# Designing a minibinder for an Arthrobacter Hpt domain

This site poses a mixed chemical problem: a binder must cover greasy phenylalanine, methionine and leucine side chains while accommodating the charged aspartates, lysine and arginine around them. The target is an Hpt domain-containing protein from Arthrobacter, and the binder is a helical, 79-residue miniprotein.

Target sequence: MRSDFDDPAVVSRFAHDFCSTLEGKIDRLDVRLQGGDAMGAADAVLSVTTSSAMVGAVRLTQASLRMQRLIAADDLDDALISLALLRACAADTVTELERVYPKGSTGAAP

Starting binder: SEIRRLVRQLLEVVEPVLRAAGKDELLAHVRRALAHVASSEGSDDILDDIQRFFANAPPPIREEVDRLVRAIKEAARND

Predicted structure:
Amino acid sequence: MRSDFDDPAVVSRFAHDFCSTLEGKIDRLDVRLQGGDAMGAADAVLSVTTSSAMVGAVRLTQASLRMQRLIAADDLDDALISLALLRACAADTVTELERVYPKGSTGAAP
Amino acid sequence: SEIRRLVRQLLEVVEPVLRAAGKDELLAHVRRALAHVASSEGSDDILDDIQRFFANAPPPIREEVDRLVRAIKEAARND
């Protein structure tokens, strides 16, 4: 029995979609933190954690869990200060994913 | 609640698939995310990501995930 989630084409498609939406997820987190919206920030960072775990981005998953802890402790100012580190980790993650799953399936997808 | 019931059903669908795929760490994150969805109304991004991840699952699984995601969103809208 083979797992459908071992298919490189399936993983590559999700990874590209993740890379295209990640900045938006972090921007929503940023806005919620600036506005002092702890519940909205918790929702936004959980979206980052879950999607990064789905794509196998272990370092970003761990960085977002740290962000979750700051938000849960109501340390929103510290969370906002730490956002630059999360963005840097996200940028590194996108670079790594684009290296592992190159955009190269030109004209093959339906 | 209706949302909690639907979230439980969604987890029952995806959990055996993730375990069979050897994705136990991902399953732990999905469990936490779905628990948050059950207690919150602002979680469409999480549901969308789950739906996208299962878009290439076998048709019975994909269709059930699609149905449950839509039902949860509908229930959240009515709550």

All structures and outcomes here are computed, with no affinity measurements behind them. Each variant is built on and compared with the baseline, the best design so far.

## F53→L

Up, down or flat: binding after F53→L? Sharply down, by prediction. In the binder's third helix, F53 nestles against target F5, F14 and M54. The variant cannot be placed reliably, perhaps because leucine fills that hydrophobic patch less well.

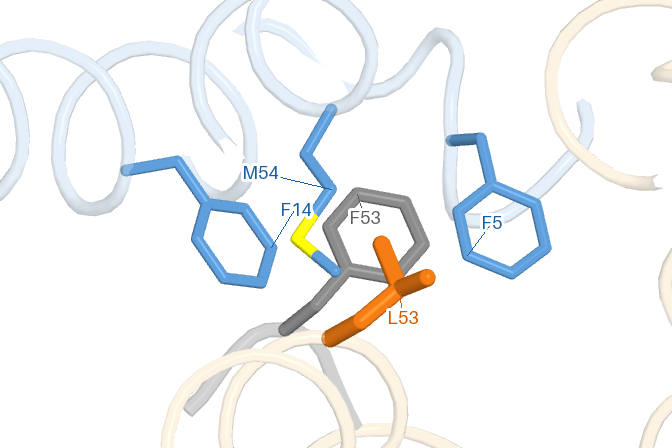
F53→L near target F5, F14 and M54, with the old side chain gray, the new one orange and target residues blue. Dashes in these pictures mark polar contacts in a single prediction; some don't hold up in repeat predictions, and the text doesn't count them.

## D49→E

What should D49→E do to target engagement? Probably weaken it greatly. D49, in helix 3, forms a salt bridge with target K25, while the variant's position is uncertain. Glutamate keeps the charge, so its extra length may be the difficulty.

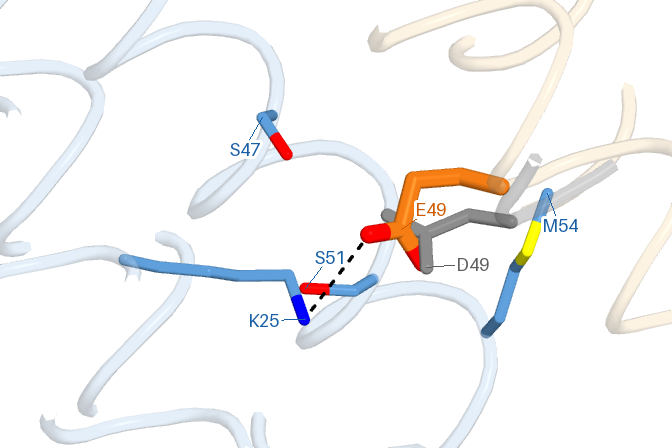
D49→E near target K25, S47, S51 and M54.

## L26→R and H36→Y

Does L26→R with H36→Y outperform the baseline? No, it is predicted to fall far short. In helix 2, L26 covers target A53 and M54, and H36 meets target D43 and L46. No dependable binding arrangement emerges. Either a charge on nonpolar surface or a larger ring could be responsible.

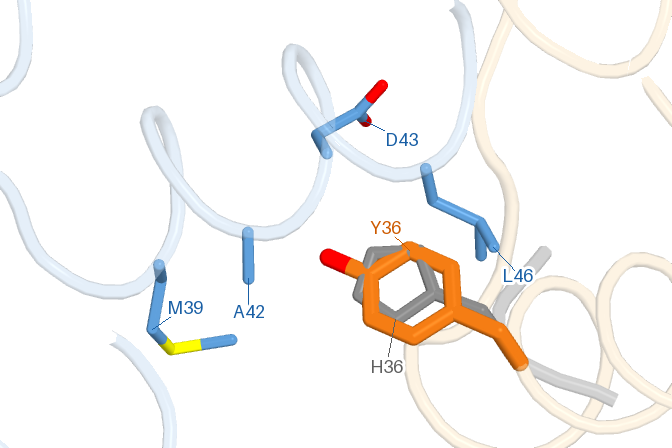
H36→Y near target M39, D43 and L46.

## S40→N and N56→G

With S40→N and N56→G, should the binder improve? Yes, improvement is expected. Loop residue S40 grazes target D43, whereas asparagine has no lasting contact. In helix 3, N56 rests against target V10, whereas glycine only brushes target D4 and V10. These sparser contacts do not explain the gain. Both changes enter the baseline.

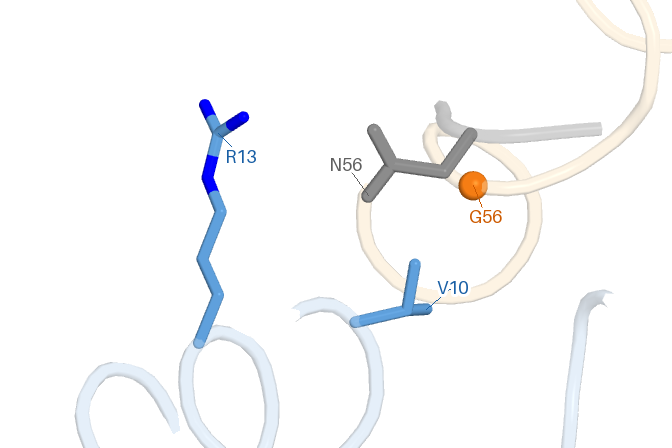
N56→G near target V10 and R13.

## D45→Q and F53→M

Which way does binding move after D45→Q and F53→M? Far down, in the prediction. Glutamine removes the charge that pairs helix 3 with target R28, and methionine removes the ring facing target F5, F14 and M54. The variant's placement is unreliable, and either loss could matter.

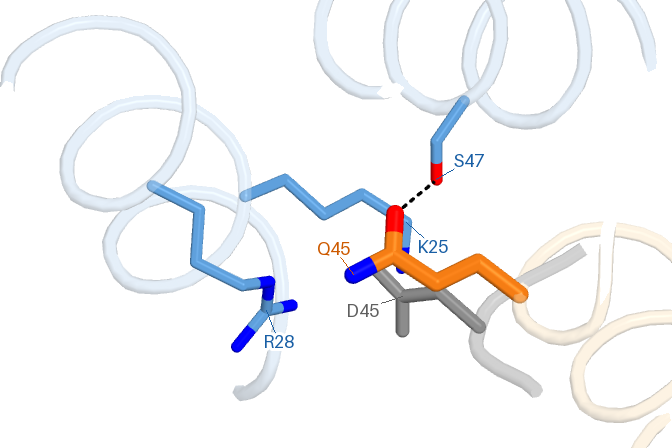
D45→Q near target K25, R28 and S47.

## G42→E and D49→L

What follows for engagement from G42→E with D49→L? Probably a severe weakening, with no trustworthy bound structure. Loop residue G42 skims target D43, which glutamate might repel. Leucine can keep neither D49's salt bridge to target K25 nor its hydrogen bond to target S47. The two effects cannot be separated.

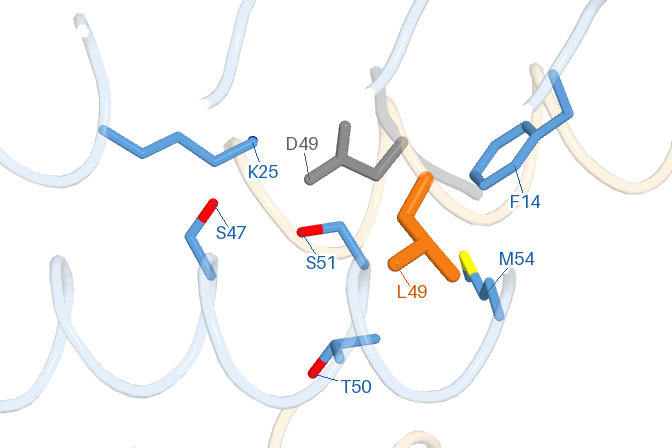
D49→L near target K25, S47 and M54, with the variant laid onto the earlier design's pose.

## F53→W

Does F53→W beat the baseline? No, its predicted binding is much poorer. Tryptophan still reaches target F5, F14 and M54, and adds a hydrogen bond to that methionine's backbone. The contacts alone do not explain the decline, though the larger ring may fit awkwardly.

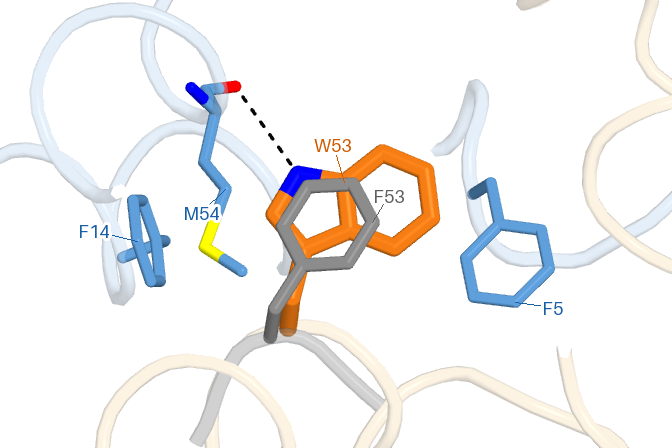
F53→W near target F5, F14 and M54.

## E41→P

Should we expect E41→P to help? Yes, predicted binding improves. Loop residue E41 lightly touches target M39 and D43, while proline makes no persistent contact. It may stiffen the loop or relieve repulsion from target D43. The baseline now includes P41.

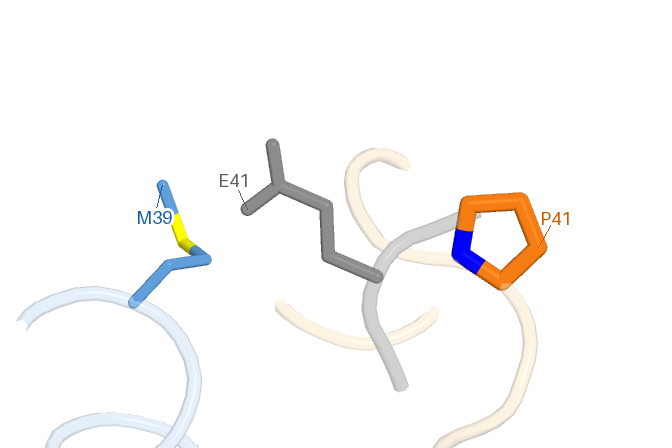
E41→P near target M39.

## I46→V and G56→N

Up, down or flat after I46→V and G56→N? Down, as modelled. In helix 3, the shorter valine keeps target L46 but loses target S47, while asparagine restores contact with target V10. Binder D45 gains a salt bridge to target R32, but contacts from binder A33, H36 and I50 drop away. Looser packing may outweigh the gains, though neither change is isolated.

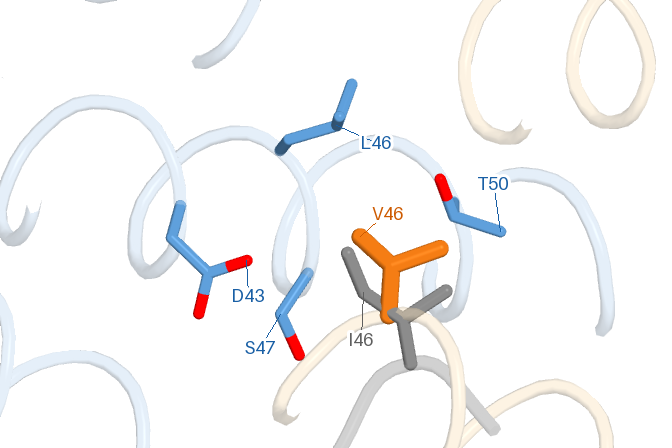
I46→V near target D43, L46, S47 and T50.

## F54→K

How should F54→K affect engagement? Probably by weakening it substantially. F54, in helix 3, lies against target F5, and lysine finds no steady partner. Binder A33 and I50 also lose packing, and binder H36 loses its hydrogen bond to target D43. The ring may therefore help seat the whole interface.

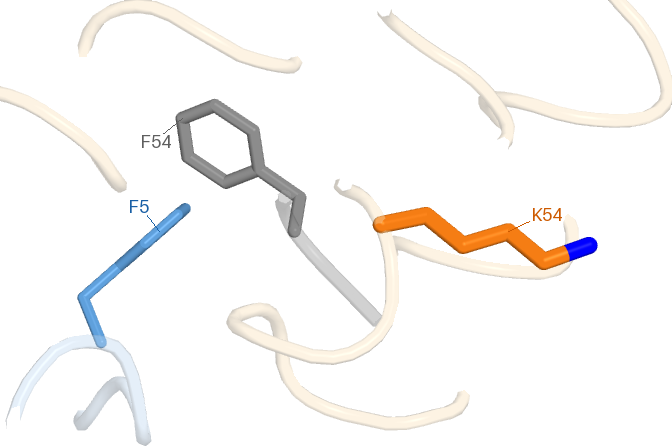
F54→K near target F5.

## V30→I and D49→S

Does V30→I with D49→S outperform the baseline? Yes, it is predicted to bind better. In helix 2, isoleucine turns valine's glancing touch on target M54 into real packing. Serine gives up target K25 and S51 and also meets target M54, while binder D45 gains packing and a hydrogen bond with target S47.

The salt bridge from position 49 thus appears dispensable in this combination, and small size may matter more than charge. Both changes join the baseline and share the credit.

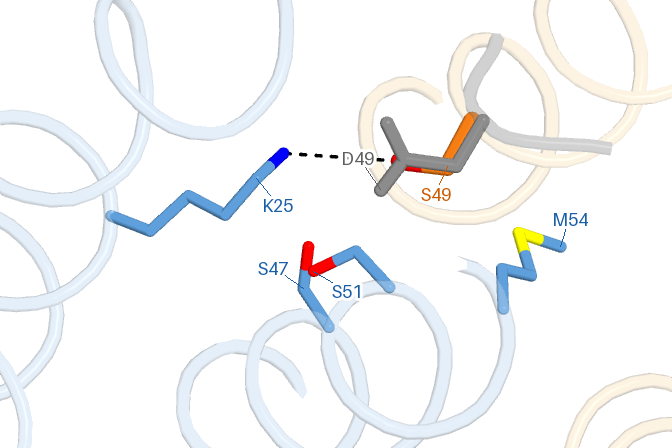
D49→S near target K25, S47, S51 and M54.

## L26→Y and H29→Y

Would L26→Y with H29→Y improve the binder? No, expect a decline. Y26 retains target A53 and M54. Y29 keeps target A53 but trades target L65 for T49 and T61. Binder A33, D45 and I50 lose contacts, suggesting that the extra bulk on helix 2 shifts the fit.

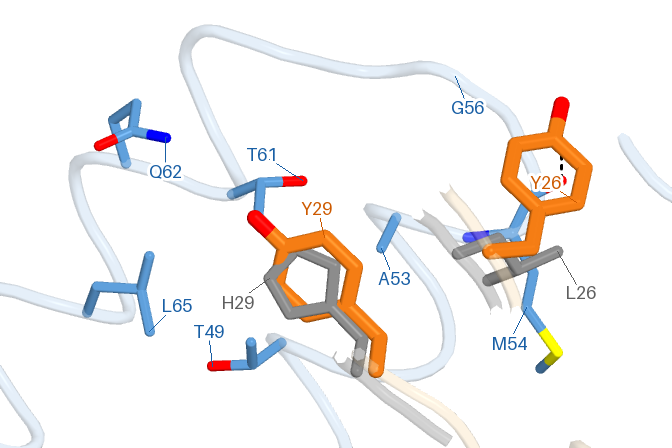
L26→Y and H29→Y near target T49, A53, M54, T61 and L65.

## A21→F and F53→M

Where does binding go after A21→F and F53→M? Steeply down, by prediction. In helix 1, A21 just reaches target S3 and F5, while phenylalanine lies against target F5 and D6. M53 keeps the old ring's partners, but binder P58 loses target D4. Flexible methionine may fill the patch poorly, although F21 could also contribute.

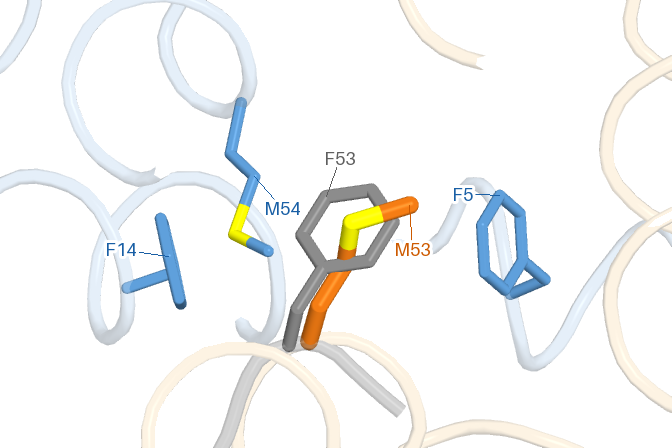
F53→M near target F5, F14 and M54.

## S43→G

What is the consequence of S43→G for engagement? Probably weaker engagement. The loop serine hydrogen-bonds to target D43, which glycine only grazes. Binder N40 picks up target M39, but binder A33 loses target L46 and T50. The hydroxyl plausibly anchors this end of the interface.

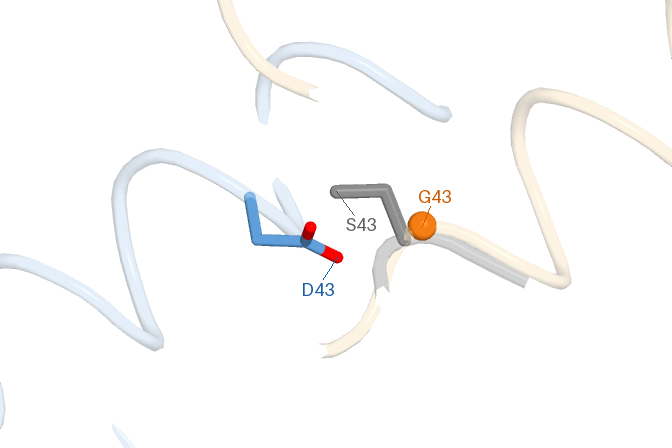
S43→G near target D43.

## K23→L and R52→Y

Does K23→L with R52→Y surpass the baseline? No, it is predicted to do far worse. Loop residue K23 leans on target F5, a contact leucine does not hold. In helix 3, tyrosine keeps R52's contact with target F14, and elsewhere binder R32 gains target L46. Both changes remove positive charge near target aspartates, a possible cost.

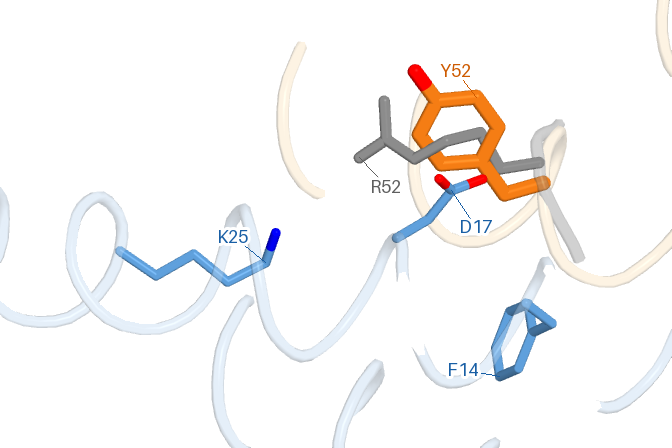
R52→Y near target F14, D17 and K25.

## R32→Y

Should R32→Y bring an improvement? No, expect no meaningful change. In helix 2, R32 skirts target L46, L65 and Q68, while tyrosine settles against target L46. This edge position seems tolerant, and the baseline keeps arginine.

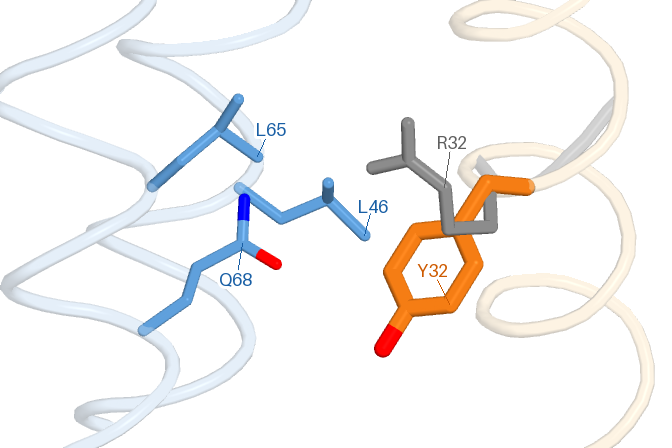
R32→Y near target L46, L65 and Q68.

## A21→R and F53→S

Up, down or flat after A21→R and F53→S? Far down, as computed. Arginine contacts target F5 and forms a salt bridge with target D6. Serine keeps target F14 and M54 but loses F5, while binder A33 loses target T50 and binder P58 loses target D4. An underfilled hydrophobic patch is plausible, though the changes are not separated.

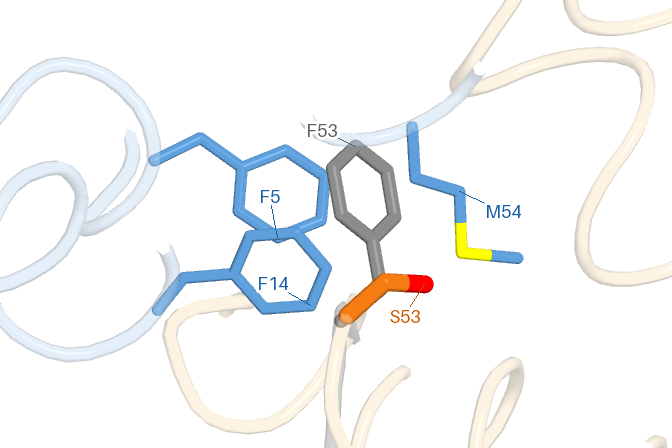
F53→S near target F5, F14 and M54.

## The resulting design

The best design carries V30→I, S40→N, E41→P, D49→S and N56→G. It is predicted to bind far better than the start, and its interface is modelled with confidence.

Final binder: SEIRRLVRQLLEVVEPVLRAAGKDELLAHIRRALAHVASNPGSDDILDSIQRFFAGAPPPIREEVDRLVRAIKEAARND

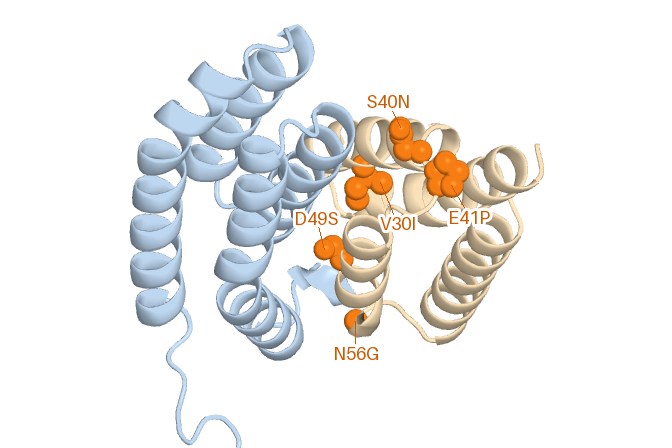
The final complex, with the target pale blue, the binder pale orange and side chains that differ from the start as orange spheres.

## What this target wants

The predictions favor a closely fitted hydrophobic center. Binder F53 spans target F5, F14 and M54, and every variant replacing it fares much worse. Binder F54, V17 and K23 also cover target F5. Aliphatic L26, I30 and I50 surround target M54, while binder A33 and I46 meet target L46.

Around that center, the favored design uses short polar side chains. Binder S43 and H36 hydrogen-bond to target D43, and acidic binder D45 engages target K25, R28 and S47. Proline is favored at loop position 41. Small residues at binder positions 49 and 56 also look suitable, though each helps only as part of a tested pair.

The predictions argue against resizing binder F53, putting lysine at 54, lengthening the side chain at 49 or removing the hydroxyl at 43. Paired changes also suggest caution with extra bulk at 26 and 29, trimming I46, or replacing K23 and R52. An added contact does not by itself improve predicted binding, so check what the rest of the interface gives up.